The starting design is a helical minibinder set against a bacterial SUF system NifU family Fe-S cluster assembly protein.

Target sequence: MSLEGLYQEIILDHYKAPRNRGSVENPDIDIFESNPLCGDEIRIQAKLDGRTIQDIRFEGKGCSISLASASMMTEALKGHAHDHAHKYIDGIKAMMHGEDKLNDEELGDMEALKGVADFPARVKCALLAWTTLEKALNDRAARKG

Starting binder: GEEERRRRNARLMARGRELVAEHRRLKAAGRLASEATIREILSISKQLEPASAEADEVFDDMMDAMVEYIQEVRRRAQ

Backbone model:
Amino acid sequence: MSLEGLYQEIILDHYKAPRNRGSVENPDIDIFESNPLCGDEIRIQAKLDGRTIQDIRFEGKGCSISLASASMMTEALKGHAHDHAHKYIDGIKAMMHGEDKLNDEELGDMEALKGVADFPARVKCALLAWTTLEKALNDRAARKG
Amino acid sequence: GEEERRRRNARLMARGRELVAEHRRLKAAGRLASEATIREILSISKQLEPASAEADEVFDDMMDAMVEYIQEVRRRAQ
């Protein structure tokens, strides 16, 4: 079996058994984005404890890549600090453009998103959750000055 | 332009649906699809744009078919 097949299996595992799908009670972050061209939608809710993401969950509509990417994101970021979130957001964006800013241990299941390069029309699907969270974090930072 | 992209995407969806249906019929009969069928599913999946919910459904069915094939090949090798 080729490496591409392993990536596809990991993506479908996250699509079919998503981690952290759902909502957060009284969220500190609550952001919704959609792509009107393809109908992909994502809502991300997070509860913060200081600068730490105490809980993070998502709901959405989209292809398996979009939803699997969201599942991977919430799993990677839950329980970690804001700076950790920005590092991973930047790393995943860079990976979609062929740059390796995160090592294998940091990537874990997210390494399967490298396989999205074989589906170039789907790169934006893979990034939707990540850019949505980035927007929420940037908007929150701007409000607090 | 956009009309040609829509027509191309519709052709890809129709062909993708045919190949997924072929894969699933063979699977239900305990048989593997041909390697050529799976290669064509992969080729279509790389080109199919996420232009609608229907396109996403076809893409996901093709992804599922490819994974089902890989898993069955692995199972038979055990």
């Amino acid at each position: 079996m080729s490496l591409e097949g392993l990536y596809q299996e990991i993506i479908l595992d996250h699509y079919k058994a998503p981690r952290n799908r759902g909502s957060v009670e009284n969220p500190d972050i609550d952001i919704f984005e959609s792509n009107p061209l393809c109908g992909d939608e994502i809502r991300i809710q997070a509860k913060l404890d200081g600068r730490t993401i105490q809980d993070i969950r998502f709901e959405g509509k989209g292809c398996s890549i979009s939803l699997a990417s969201a599942s991977m994101m919430t799993e990677a970021l839950k329980g970690h600090a804001h700076d950790h979130a920005h590092k991973y957001i930047d790393g995943i964006k860079a990976m979609m453009h062929g740059e390796d800013k995160l090592n294998d241990e940091e990537l874990g299941d997210m390494e399967a998103l490298k396989g999205v390069a074989d589906f170039p029309a789907r790169v934006k699907c893979a990034l939707l959750a990540w850019t949505t969270l980035e927007k929420a974090l940037n908007d929150r930072a701007a409000r607090k000055g | 332009g956009e009309e040609e992209r829509r027509r191309r995407n519709a052709r890809l969806m129709a062909r993708g649906r045919e190949l997924v249906a072929e894969h699933r019929r063979l699977k239900a009969a305990g048989r593997l699809a041909s390697e050529a069928t799976i290669r064509e599913i992969l080729s279509i999946s790389k080109q199919l744009e996420p232009a609608s919910a229907e396109a996403d459904e076809v893409f996901d069915d093709m992804m599922d078919a490819m994974v089902e094939y890989i898993q069955e090949v692995r199972r038979r090798a055990q």

The binder lays its third helix along the target, from Cys63 and Ser64 to the N-terminal helix bearing Gln8, Glu9 and Leu12. Its second helix and the following loop cover target Phe119 and Arg122. Every structure and binding outcome here is computed from models, and none is measured.

Each round is compared with the parent sequence, the best design so far. Replaced residues always belong to the binder, and the partners they touch to the target.

Problem 1. Lys46 rests on Asp118 and Phe119. Asp56 touches Cys63 and pairs with Arg122, close to the like charge of Asp40. Do Lys46 to Tyr and Asp56 to Phe improve predicted recognition?

Solution. No, predicted recognition worsens greatly. The variant cannot be placed reliably, so its contacts are unknown. A phenyl ring may suit the charged surroundings of position 56 poorly.

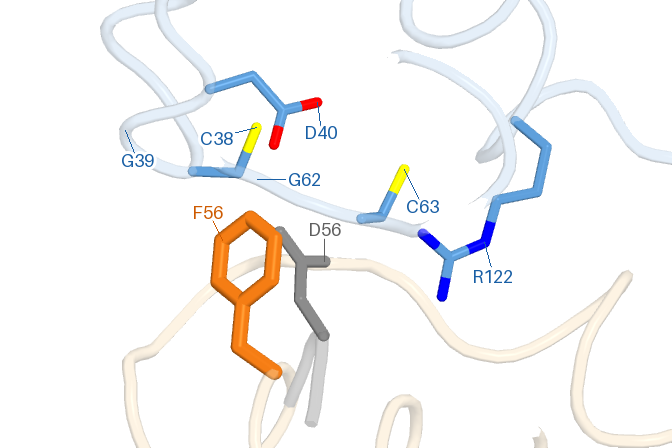
Asp56 to Phe near target Asp40, Cys63 and Arg122, with the old side chain gray, the new one orange and target residues blue. Each close-up shows one of several predicted models, with close polar atoms joined by dashes; a bond that most other predictions lack is treated as absent in the text.

Problem 2. Glu49 grazes Ala121 and Arg122, while Asp56 sits between Asp40 and Arg122. Gain, loss or no change from Glu49 to Tyr and Asp56 to Glu?

Solution. A predicted loss. Tyr49 lies against Ala121, but binder Pro50 leaves Cys125. Glu56 hydrogen-bonds to the Cys63 backbone and loses the Arg122 salt bridge, probably leaving repulsion from Asp40 less well compensated.

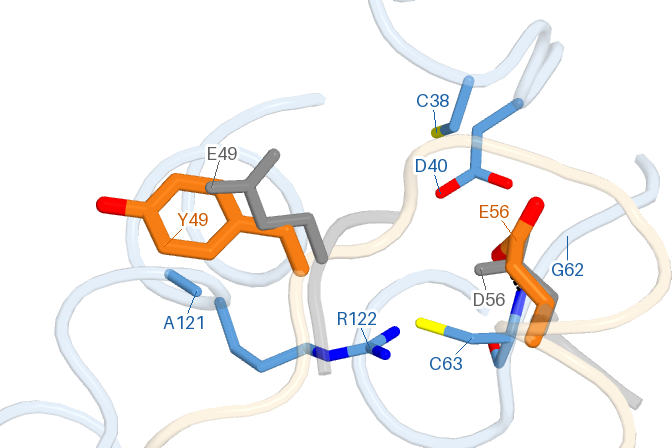
Asp56 to Glu and Glu49 to Tyr, with target Asp40, Cys63, Ala121 and Arg122.

Problem 3. Asp56 still faces Asp40 and Arg122, and Asp60 touches Cys63 and hydrogen-bonds to Ser64. Does predicted binding survive Asp56 to Asn and Asp60 to Asn intact?

Solution. Yes, and it is predicted to improve, making this the parent sequence. Asn56 hydrogen-bonds to both Asp40 and Arg122, while Asn60 keeps Ser64 and adds a hydrogen bond to Tyr15. Amides preserve aspartate's size, shed its charge and can donate hydrogen bonds, which plausibly explains the pair's success.

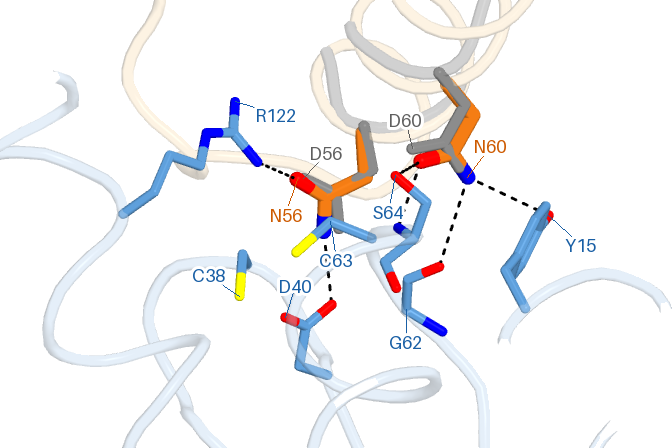
Asp56 to Asn and Asp60 to Asn, with target Tyr15, Asp40, Ser64 and Arg122.

Problem 4. Lys46 leans on Asp118 and Phe119, and Asn56 links Asp40 with Arg122. Do Lys46 to Asn and Asn56 to Val confer better modelled recognition?

Solution. No, it becomes much worse in the model, and the binder shifts. Asn46 keeps only Phe119. Val56 touches Cys38, Gly62 and Cys63, but its side chain cannot hydrogen-bond, which may unsettle the site. Despite new contacts near the target's N-terminus, binder Phe59 loses Phe119 and Asn60 loses its bond to Tyr15.

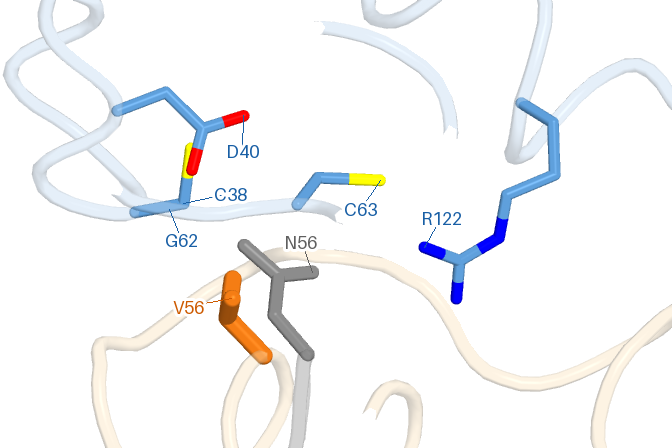
Asn56 to Val, with target Cys38, Asp40, Cys63 and Arg122.

Problem 5. Leu42 sits against Phe119, and Gln71 hydrogen-bonds to Glu9. Do Leu42 to Lys and Gln71 to Arg bring gain, loss or no change?

Solution. A predicted gain, and both replacements join the parent sequence. Lys42 forms a salt bridge with Glu4, Arg71 forms one with Glu9, and binder Met63 now reaches Phe119. Positive charge appears to complement this acidic target helix, though the two contributions cannot be separated.

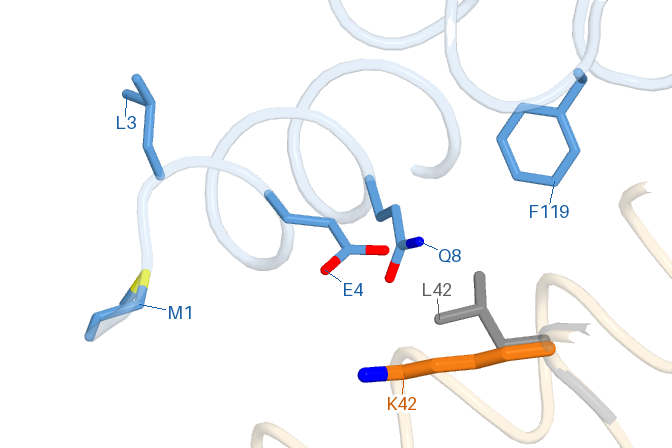
Leu42 to Lys, with target Glu4, Gln8 and Phe119.

Problem 6. Ala53 brushes Cys38, while Arg74 touches Met1 and pairs with Glu9. Is computed binding intact after Ala53 to Ile and Arg74 to Leu?

Solution. No, it is predicted to weaken. Ile53 adds no real contact, and Leu74 retains only Met1. The missing salt bridge is the likely cost.

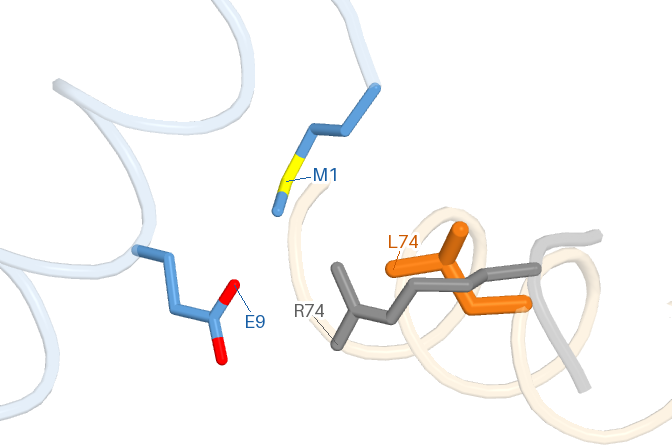
Arg74 to Leu, with target Met1 and Glu9.

Problem 7. Ser52 skims Leu37 and Cys38. Asn60 hydrogen-bonds to Tyr15, Ser64 and the Gly62 backbone. Do Ser52 to Met and Asn60 to Gln improve predicted recognition?

Solution. No, it is predicted to worsen sharply, and no dependable arrangement emerges. Glutamine's extra carbon may push the amide past its partners, but Met52 could also be responsible.

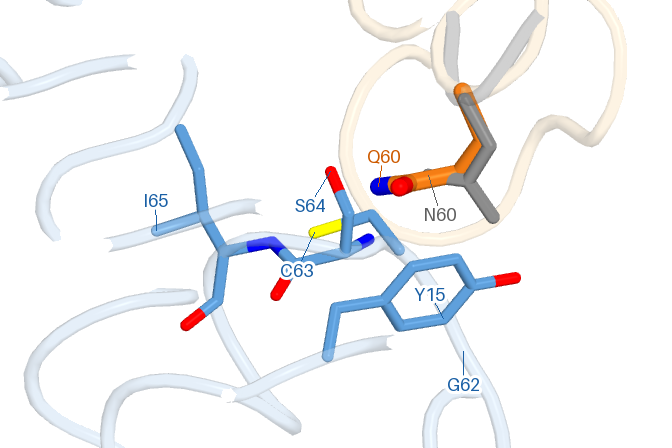
Asn60 to Gln, overlaid on the parent's pose, with target Tyr15, Gly62 and Ser64.

Problem 8. Val67 nestles against Gln8, Glu9 and Leu12. Arg71 and Arg74 pair with Glu9, and Arg74 also touches Met1. Gain, loss or no change from Val67 to Glu, Arg71 to Leu and Arg74 to Ser?

Solution. A large predicted loss. Glu67 keeps Leu12 and pairs with Lys16, but Leu71 hardly reaches Glu9 and Ser74 has no lasting partner. The new salt bridge apparently cannot make up for abandoning Glu9.

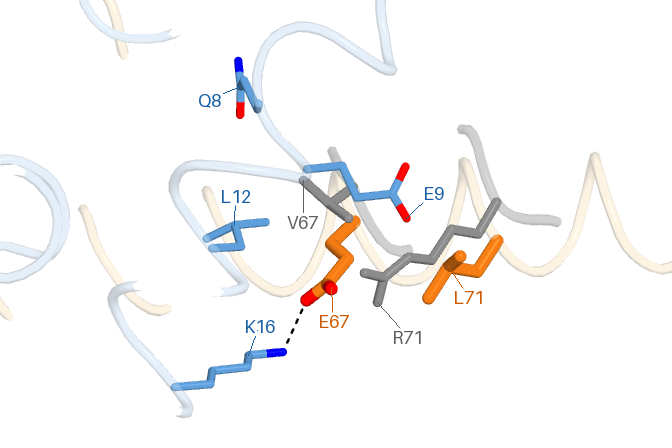
Val67 to Glu and Arg71 to Leu, with target Glu9, Leu12 and Lys16.

Problem 9. Ser52 and Ala53 lie at the fringe near Cys38, and Arg71 pairs with Glu9. Does modelled binding withstand Ser52 to Asp, Ala53 to Pro and Arg71 to Glu?

Solution. No, it weakens greatly in the model. Asp52 stays peripheral and Pro53 settles onto Cys38. Glu71 puts negative charge beside Glu9, the most evident liability.

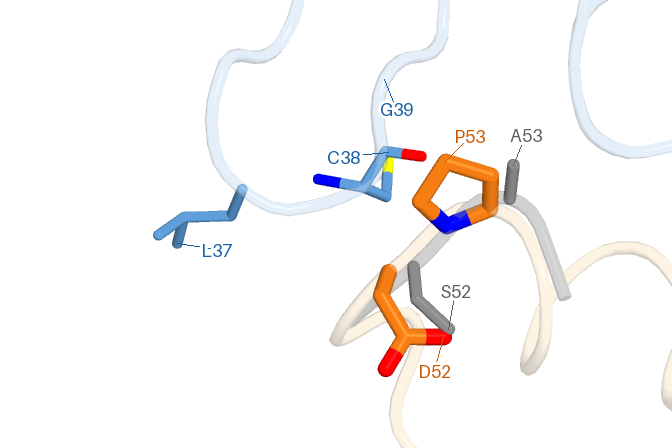
Ala53 to Pro and Ser52 to Asp, with target Leu37 and Cys38.

Problem 10. Ser52 lightly touches Leu37 and Cys38. Phe59 lies against Ile65, Phe119 and Arg122, and Met63 against Gln8 and Phe119. Do Ser52 to Lys, Phe59 to Tyr and Met63 to Ser confer better predicted recognition?

Solution. No, the prediction is far worse and the binder's placement is uncertain. Adding a hydroxyl and shortening the methionine may spoil the nonpolar cover over Phe119, although no single replacement can be blamed.

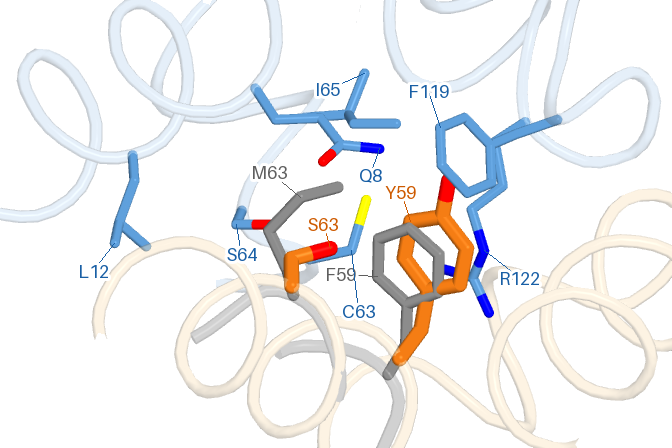
Phe59 to Tyr and Met63 to Ser, overlaid on the parent's pose, with target Gln8, Ile65, Phe119 and Arg122.

Problem 11. Ala55 grazes Arg122, Met63 touches Gln8 and Phe119, and Val67 touches Gln8, Glu9 and Leu12. Gain, loss or no change from Ala55 to Val, Met63 to Phe and Val67 to Tyr?

Solution. A predicted loss. Val55 remains marginal. Phe63 reaches Leu12, Ser64, Ile65 and Phe119, and Tyr67 meets Leu12 and Lys16. Binder Lys46 gains a salt bridge to Glu4, but Ile70 leaves Gly5 and Arg71 loses its bridge to Glu9. The rings may prop the helices apart.

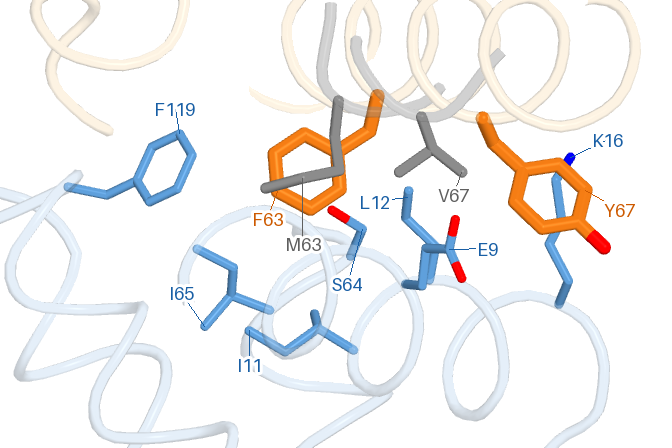
Met63 to Phe and Val67 to Tyr, with target Leu12, Lys16, Ile65 and Phe119.

Problem 12. Ser52 skims Leu37 and Cys38, Asn60 bonds to Tyr15 and Ser64, and Arg74 engages Met1 and Glu9. Does predicted binding survive Ser52 to Tyr, Asn60 to Val and Arg74 to Trp?

Solution. No, it is predicted to weaken markedly, and the binder moves. Tyr52 finds no stable partner, Val60 makes only glancing contact, and Trp74 rests on Glu9 without a charge. Binder Asn56 also loses its bond to Asp40. The loss of these polar anchors probably lets the helix slip.

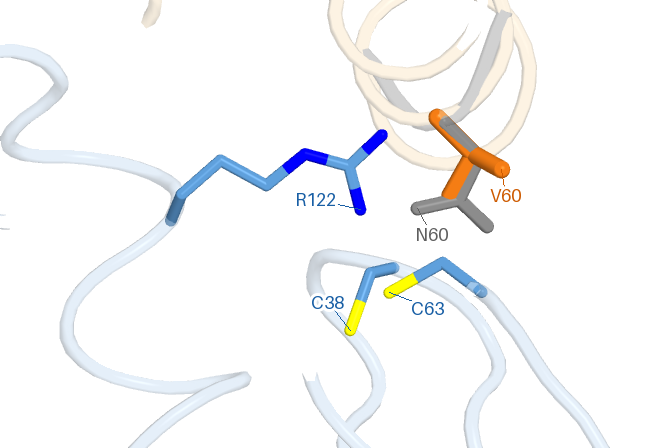
Asn60 to Val, with the old binder overlaid on the new pose, near target Cys38, Cys63 and Arg122.

Problem 13. Asp64 forms a salt bridge with Lys16, and Val67 fits against Gln8, Glu9 and Leu12. Do Asp64 to His and Val67 to Phe improve computed recognition?

Solution. No, computed recognition is much worse. His64 touches Lys16, and Phe67 touches Glu9 and Leu12. As in round 11, the binder's Met63–Gln8, Ile70–Gly5 and Arg71–Glu9 interactions disappear, suggesting that a ring at 67 is too bulky.

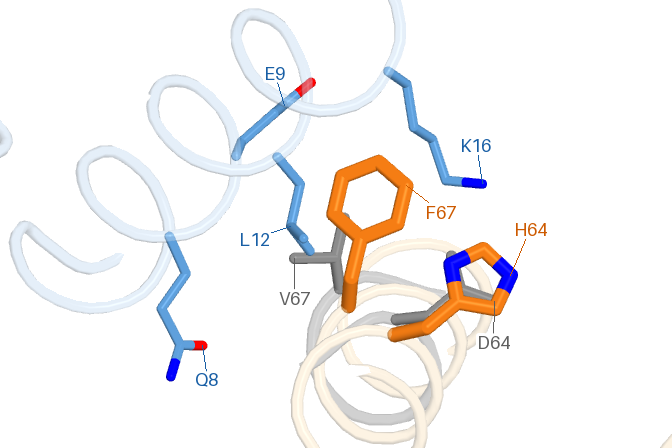
Val67 to Phe and Asp64 to His, with target Gln8, Glu9, Leu12 and Lys16.

Problem 14. Ala51 brushes Leu37 and Cys38, Ala53 brushes Cys38, and Asp64 pairs with Lys16. Gain, loss or no change from Ala51 to Met, Ala53 to Pro and Asp64 to Val?

Solution. A predicted gain, so all three enter the parent sequence. Pro53 sits against Cys38, while Met51 and Val64 make only faint contact. The Lys16 salt bridge is thus dispensable here. Proline may steady the start of the third helix, but the contacts do not fully explain the result, and Pro53 also features in round 9's loss.

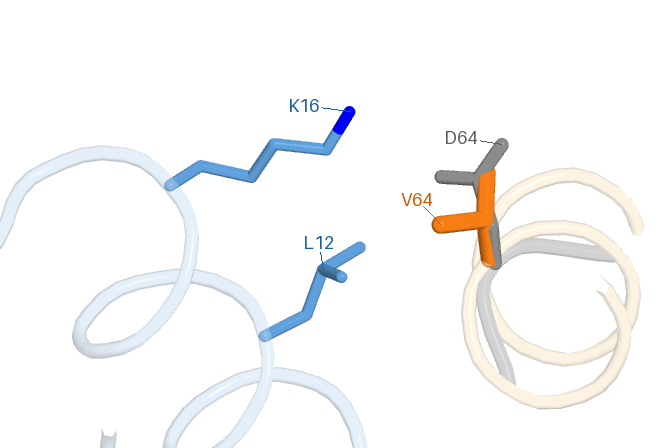
Asp64 to Val, with target Leu12 and Lys16.

Problem 15. Pro53 rests on Cys38, and Val64 grazes Leu12 and Lys16. Does modelled binding come through Pro53 to Trp and Val64 to Trp intact?

Solution. No, it falls steeply in the model. Trp53 scarcely meets Cys38. Trp64 presses on Leu12 and Lys16, while binder Asn60 loses its close fit against Tyr15, perhaps through crowding.

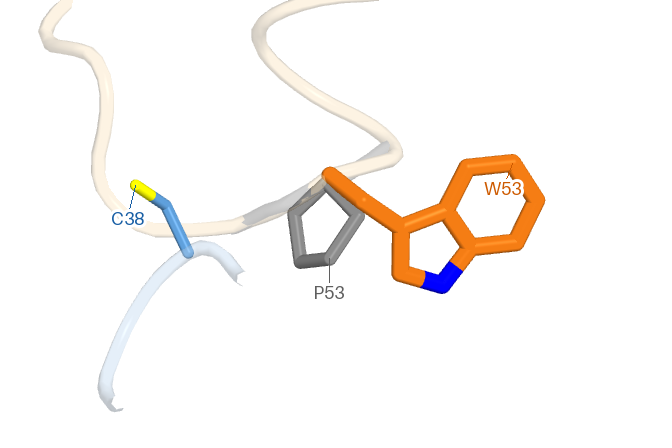
Pro53 to Trp, with target Cys38.

Problem 16. Glu49 skims Ala121 and Arg122, and Met63 lies against Gln8 and Phe119. Do Glu49 to Arg and Met63 to Arg confer better predicted recognition?

Solution. No, it is predicted to be far worse. Arg49 stays marginal. Arg63 keeps both partners and adds a hydrogen bond to Gln8, but binder Ile70 leaves Gly5. Burying a charge beside Phe119 may cost more than that bond returns.

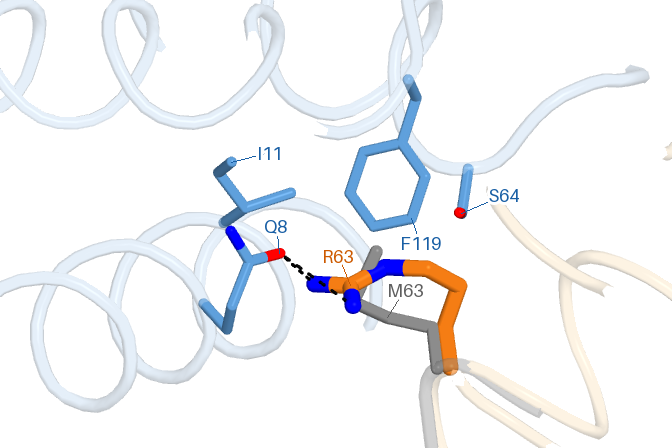
Met63 to Arg, with target Gln8 and Phe119.

Problem 17. Pro50 covers Ala121, Arg122 and Cys125. Met66 grazes Gln8, and Arg71 now only brushes Glu9 and Leu12. Gain, loss or no change from Pro50 to Glu, Met66 to Asp and Arg71 to Asp?

Solution. A large predicted loss. Glu50 trades proline's packing for a backbone hydrogen bond to Arg122, Asp66 remains peripheral, and Asp71 faces the like charge of Glu9. Binder Lys42 loses its bridge to Glu4, and Pro53 leaves Cys38. Lost packing and repulsion probably both contribute.

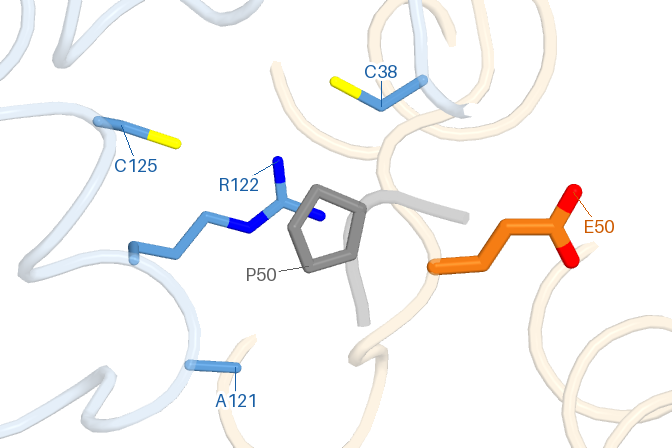
Pro50 to Glu, with target Ala121, Arg122 and Cys125.

The best design is the round 14 variant, which also carries the replacements from rounds 3 and 5. It is predicted to bind far better than the start, with a confidently modelled interface.

Final binder: GEEERRRRNARLMARGRELVAEHRRLKAAGRLASEATIREIKSISKQLEPMSPEANEVFNDMMVAMVEYIREVRRRAQ

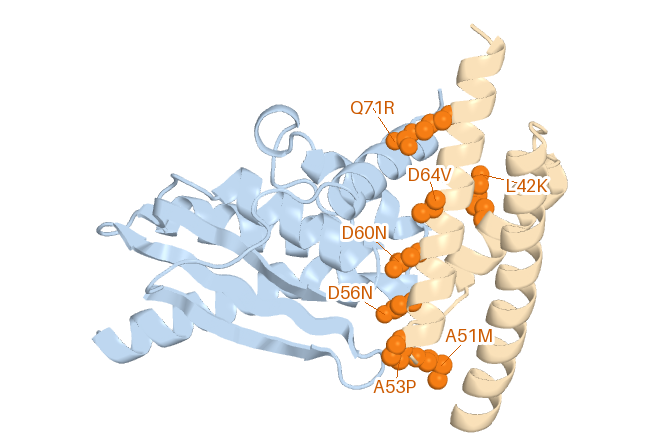
The final complex, with the target pale blue, the binder pale orange and side chains that differ from the start as orange spheres.

The predictions, all drawn from grouped replacements, favor short neutral amides at the binder's polar center: Asn56 for target Asp40 and Arg122, and Asn60 for target Tyr15 and Ser64. They favor nonpolar Phe59 and Met63 over target Phe119, with Lys46 alongside, and compact Val67 and Ile70 against the target's first helix. Pro50 suits the target's Ala121 to Cys125 surface, and Pro53 suits its Cys38. Basic side chains at binder positions 42, 71 and 74 complement target Glu4 and Glu9, with Lys42 and Arg74 making the final salt bridges.

The predictions argue against acids at binder position 71, longer or nonpolar side chains at 56 and 60, polar or charged ones at 63, and aromatic bulk at 64 and 67. They favor preserving the close fit of the whole helix over adding a contact that disturbs its neighbors.